# A nanobody against an aminomethyltransferase folate-binding domain

The starting nanobody sat across a mostly helical surface of its target, an aminomethyltransferase folate-binding domain-containing protein from Chloroflexota, with its CDR3 loop reaching toward the target's N-terminal stretch. All structures here, and all gains, losses and ties in binding, were computed rather than measured.

Target sequence: MKKQPIKNSALNFSLIENGAAMIEHDGWNIAANFGNIEDELNAANNSVAISDISSLSKYKIYMPKLNDFLVRNGDDLRIGEVRKDNLTDHSHTVVHTTARLSIDELWVTSKTSRSSEKIKATYSNHDSGVELFEMTSALTGIRILGPDATLLLSELTDLNIGLNALRNLTTAQSMFLQVHGLLIRNDLINTPTYDLFIDRSYGIYAWEAIMDLGARHNAKLVGVECINQLESNI

Starting nanobody: QLQLVESGGGLVQAGGSLRLSCTASGSVEVMGWFRQGPGKEREFVAYIVTIIDRTYYADSVKGRFTISRDNAKNTLYLQMNSLKSEDTAVYYCAAIGDDPSDLDIVWGKGTRVTVSS

Numbering runs sequentially along each chain and follows no antibody scheme. Binder residues V30, F34, Y47 and I96 gathered around the target's F13, while F44, Y47 and Y56 met the target's E17. The binder's V49, I51 and I52 lay along the target helix carrying S201, I204 and Y205, and its E29 formed a salt bridge with R200 of that helix. In CDR3, L103 made backbone hydrogen bonds with the target's N8.

## Around the target's F13

The first trial modeled V30F, in the binder's CDR1, and it appeared to impair binding severely. Valine had rested against the target's F13, but with phenylalanine the nanobody could not be placed reliably. Aromatic rings often pair well, so the likely trouble was a lack of room for this one.

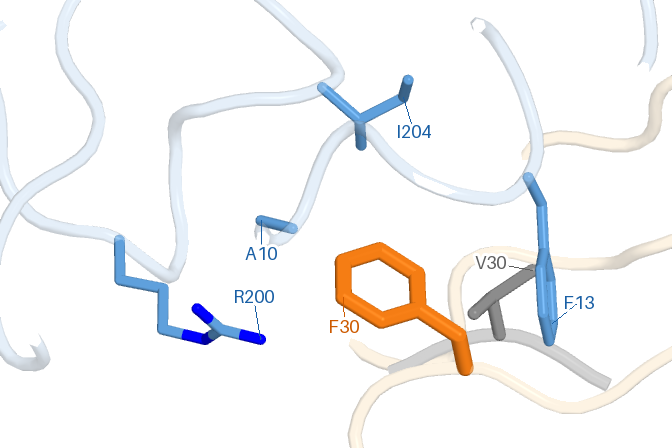
V30F near target residues A10, F13, R200 and I204, with the old side chain in gray, the new one in orange and the target's residues in blue. Throughout, dashed lines are the polar contacts of just the one model drawn; some don't hold up in repeat predictions, and the text doesn't count them.

After A94R, the binder was predicted to hold the target far more loosely than the running best, still the starting design. Alanine, at the base of CDR3, had only grazed the target's F13, and the mutant gave no trustworthy complex. Arginine probably brought too much bulk and charge to a hydrophobic spot.

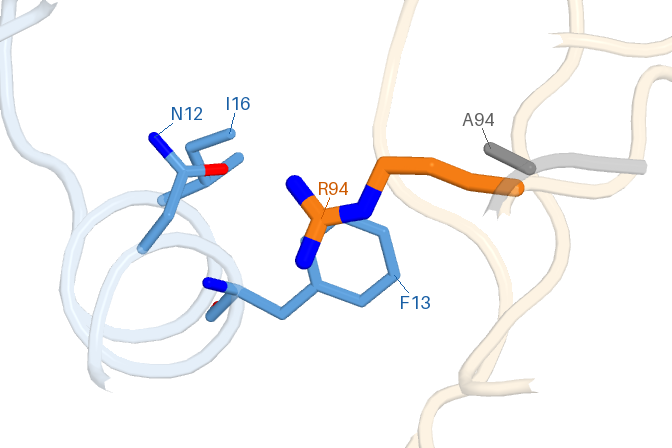
A94R, laid onto the earlier design's pose, with target residues N12, F13 and I16.

For A94K, the computed call was far worse. Lysine likewise left no dependable binding arrangement where alanine had brushed the target's F13. Its slimmer tip did not help, suggesting that long, positively charged side chains suited this position poorly.

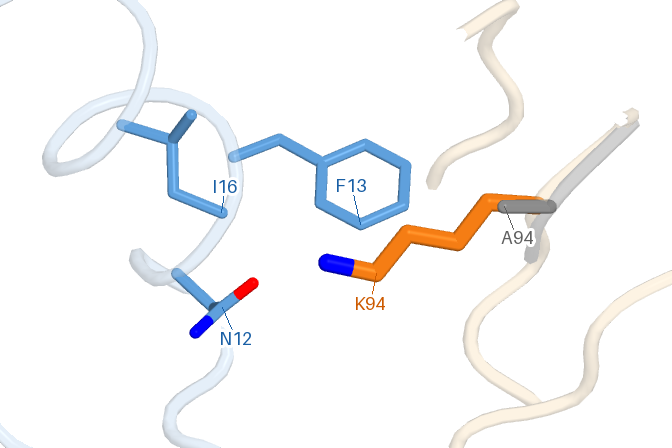
A94K, laid onto the earlier design's pose, with target residues N12, F13 and I16.

## The target's charged residues E17, E208 and R200

What Y56N did, basically, was leave predicted binding about as it was, so the mutation was not kept. Tyrosine had touched the target's E17 and E208, whereas asparagine reached only E17. Meanwhile the binder's R54 gained a salt bridge with the target's E208, which may have offset the loss.

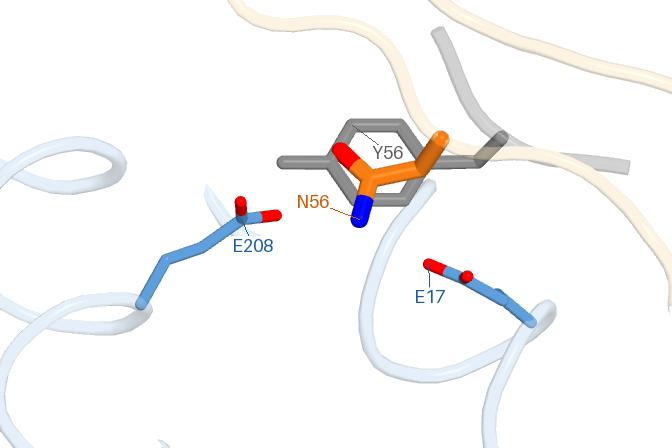
Y56N with target residues E17 and E208.

As a result of E29W, predicted affinity fell sharply. Glutamate had lain against the target's R200 and paired with its charge, while the tryptophan mutant had no well-defined placement. The mutation removed a charge and added a large ring at once, and this trial alone could not separate the two.

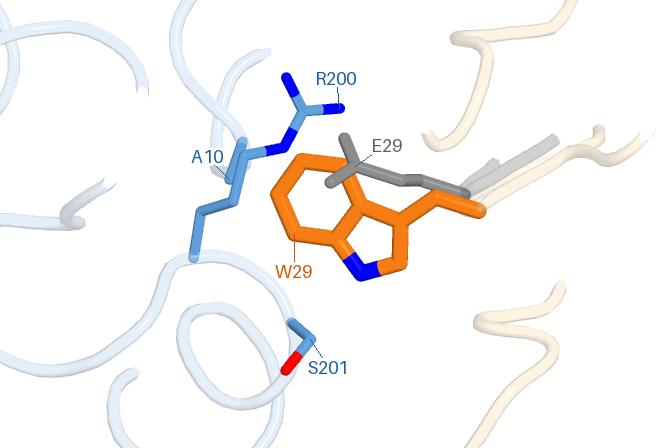
E29W with target residues A10, R200 and S201.

The next trial modeled Y56D, which appeared to weaken binding. Tyrosine's contacts with the target's E17 and E208 gave way to an uncertain complex. Because the similarly sized asparagine had been tolerated, repulsion between aspartate and those glutamates was the likeliest explanation.

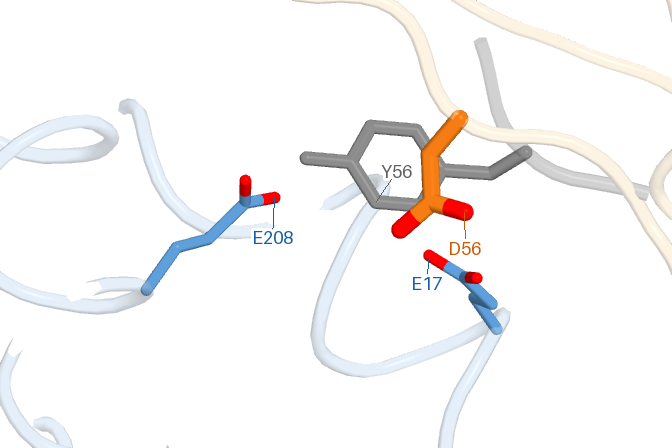
Y56D with target residues E17 and E208.

## The site beside the target's N8 and W28

After L103Y, the modeled binder held on more loosely than the running best. Leucine had nestled among the target's K7, W28, S137 and R200, with its backbone hydrogen-bonded to the target's N8. The tyrosine mutant could not be positioned with confidence. Its longer, rigid side chain may have fitted the site badly and disturbed that backbone pairing.

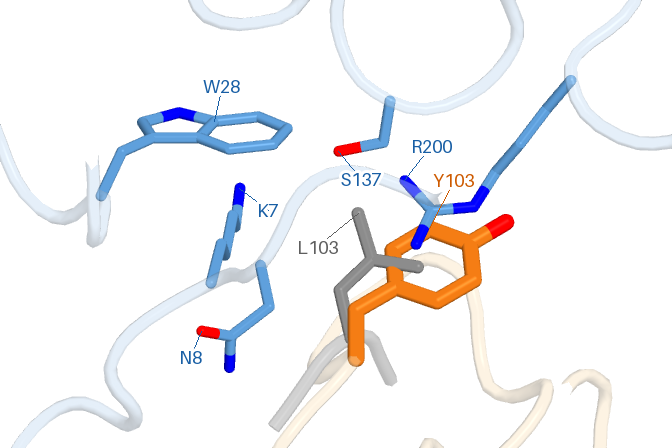
L103Y with target residues K7, N8, W28, S137 and R200.

## Across the helical face

For V30A, the prediction came out worse. Valine had supplied a hydrophobic contact with the target's F13, and trimming it left the binding geometry unresolved. With phenylalanine also unfavorable, position 30 seemed to need a medium-sized side chain, enough to reach the ring without crowding it.

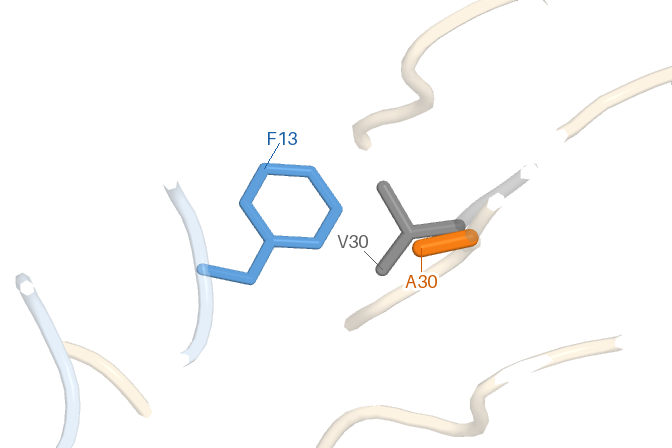
V30A with target residue F13.

What Y56F did was leave computed binding essentially unchanged, and the starting design remained the running best. Phenylalanine preserved tyrosine's contacts with the target's E17 and E208. Taken with the asparagine and aspartate results, this suggested that avoiding negative charge mattered more here than keeping the hydroxyl or the ring.

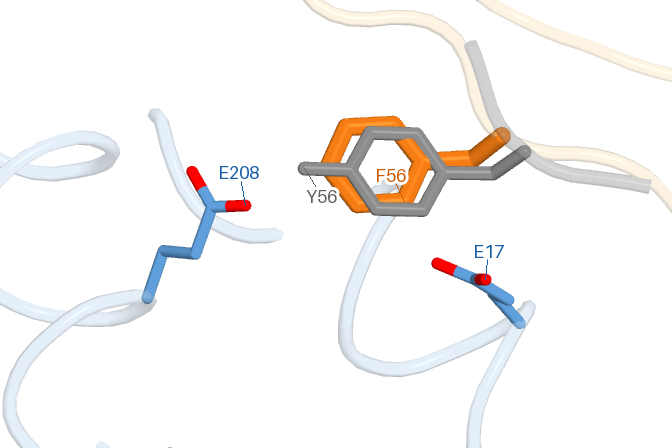
Y56F with target residues E17 and E208.

As a result of V49T, predicted affinity increased, and this mutant became the running best. Threonine leaned on the target's I204 just as valine had, and elsewhere the binder's R54 gained a salt bridge with the target's D212. Threonine keeps valine's branched shape while swapping a methyl for a hydroxyl, so a small adjustment of CDR2 may have favored the new pairing. The contact at position 49 did not itself explain the gain.

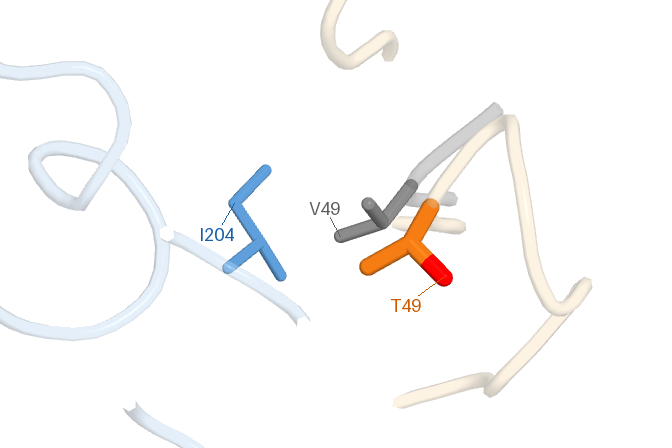
V49T with target residue I204.

## From the target's N8 to E17

Modeled on top of V49T, I105S appeared to impair binding greatly. Isoleucine, near the end of CDR3, had lain against the target's N8, and with serine no reliable complex emerged. A small polar residue probably could not replace that nonpolar surface, whether it served to cover the target or to support the loop.

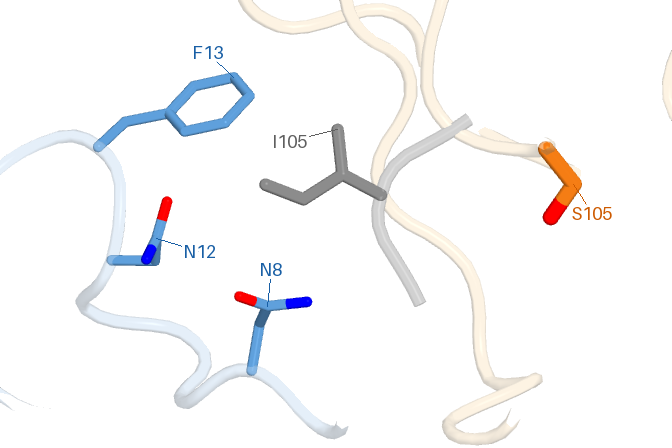
I105S, laid onto the earlier design's pose, with target residues N8, N12 and F13.

After G32T, the binder was expected to grip far more loosely than the running best. Glycine had made only glancing contact with the target's F13, and the threonine mutant's placement was uncertain. As at binder position 94, the sparse contact may have marked space that the target's ring needed, although threonine could also have strained the local backbone.

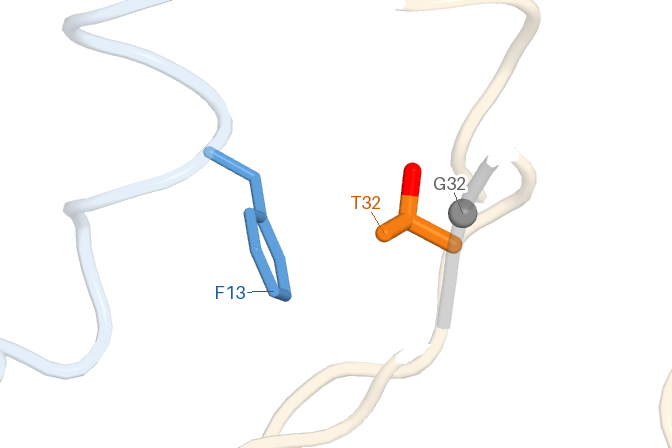
G32T with target residue F13.

For Y47T, the computed verdict was much worse. In the running best, this tyrosine spanned the target's F13, S14 and E17 and hydrogen-bonded to its E208, linking the two helices. Threonine yielded no convincing arrangement and was presumably too short to bridge them.

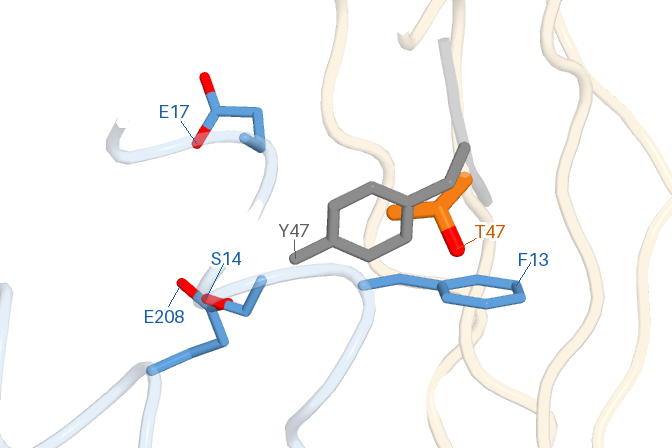
Y47T with target residues F13, S14, E17 and E208.

What Y47R did was cut predicted binding steeply. Arginine has reach, and its charge could in principle complement the target's E17 and E208, yet no credible interface replaced the one tyrosine had made. Together, the two mutations pointed to a need for the aromatic ring beside the target's F13, perhaps with the hydroxyl as well.

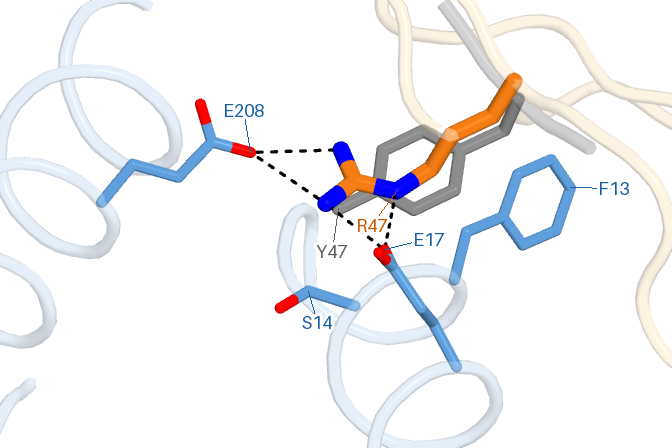
Y47R with target residues F13, S14, E17 and E208.

## Beside the target's R200 and I204

As a result of E29V, predicted affinity rose greatly, and the mutation joined V49T in the running best. Glutamate's salt bridge with the target's R200 was lost, and valine settled against the target's I204 instead. The binder's I51 gained contacts with the target's Y202 and Y205, and the binder's A94 now sat properly against the target's F13.

The salt bridge was therefore dispensable in the model, making bulk the more plausible problem with tryptophan. A compact hydrophobic residue seemed to let the nanobody seat more snugly along both helices, although tryptophan had been tried only before V49T and valine only after it.

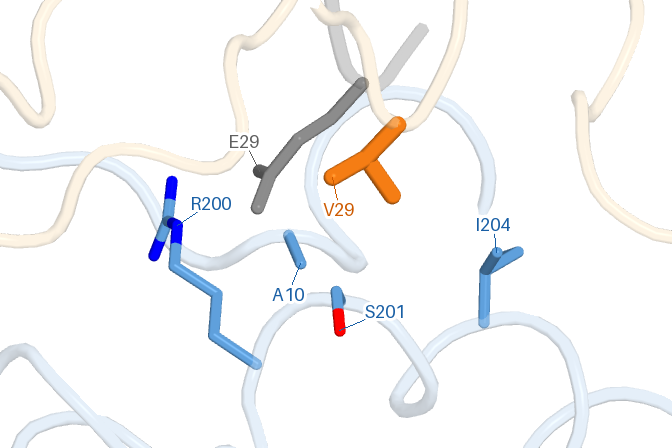
E29V with target residues A10, R200, S201 and I204.

## The whole interface

The best design overall was E29V/V49T, predicted to bind far better than the start, with a confidently modeled interface.

Final nanobody: QLQLVESGGGLVQAGGSLRLSCTASGSVVVMGWFRQGPGKEREFVAYITTIIDRTYYADSVKGRFTISRDNAKNTLYLQMNSLKSEDTAVYYCAAIGDDPSDLDIVWGKGTRVTVSS

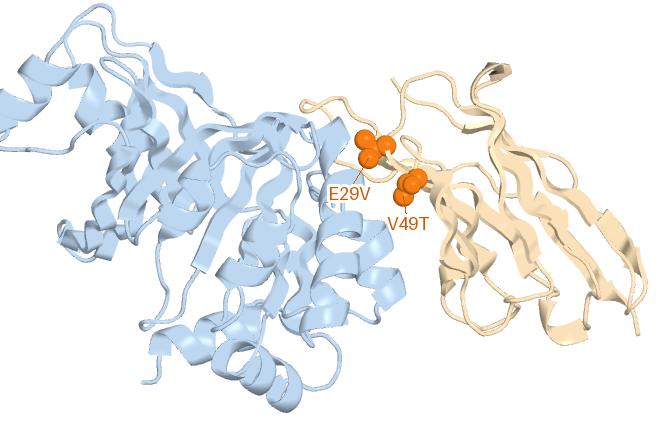
The whole final complex, with the target in pale blue, the binder in pale orange and the side chains changed by E29V/V49T as orange spheres.

The predictions favored a binder that enclosed the target's F13 closely, with a medium hydrophobic residue at binder position 30, tyrosine at 47 and very small residues at 32 and 94. The binder's F34 and I96 completed that enclosure but were never varied. Against the target's I204, the preference was for compact branched side chains, valine at binder position 29 and threonine at 49. In CDR3, the models preferred the aliphatic L103 and I105 beside the target's N8, while binder position 56 accepted tyrosine, phenylalanine or asparagine.

On the binder, the predictions argued against large rings at 29, 30 and 103, added bulk at 32, long positive side chains at 47 and 94, shortened side chains at 30, 47 and 105, and a negative charge at 56, where it would face the target's E17 and E208.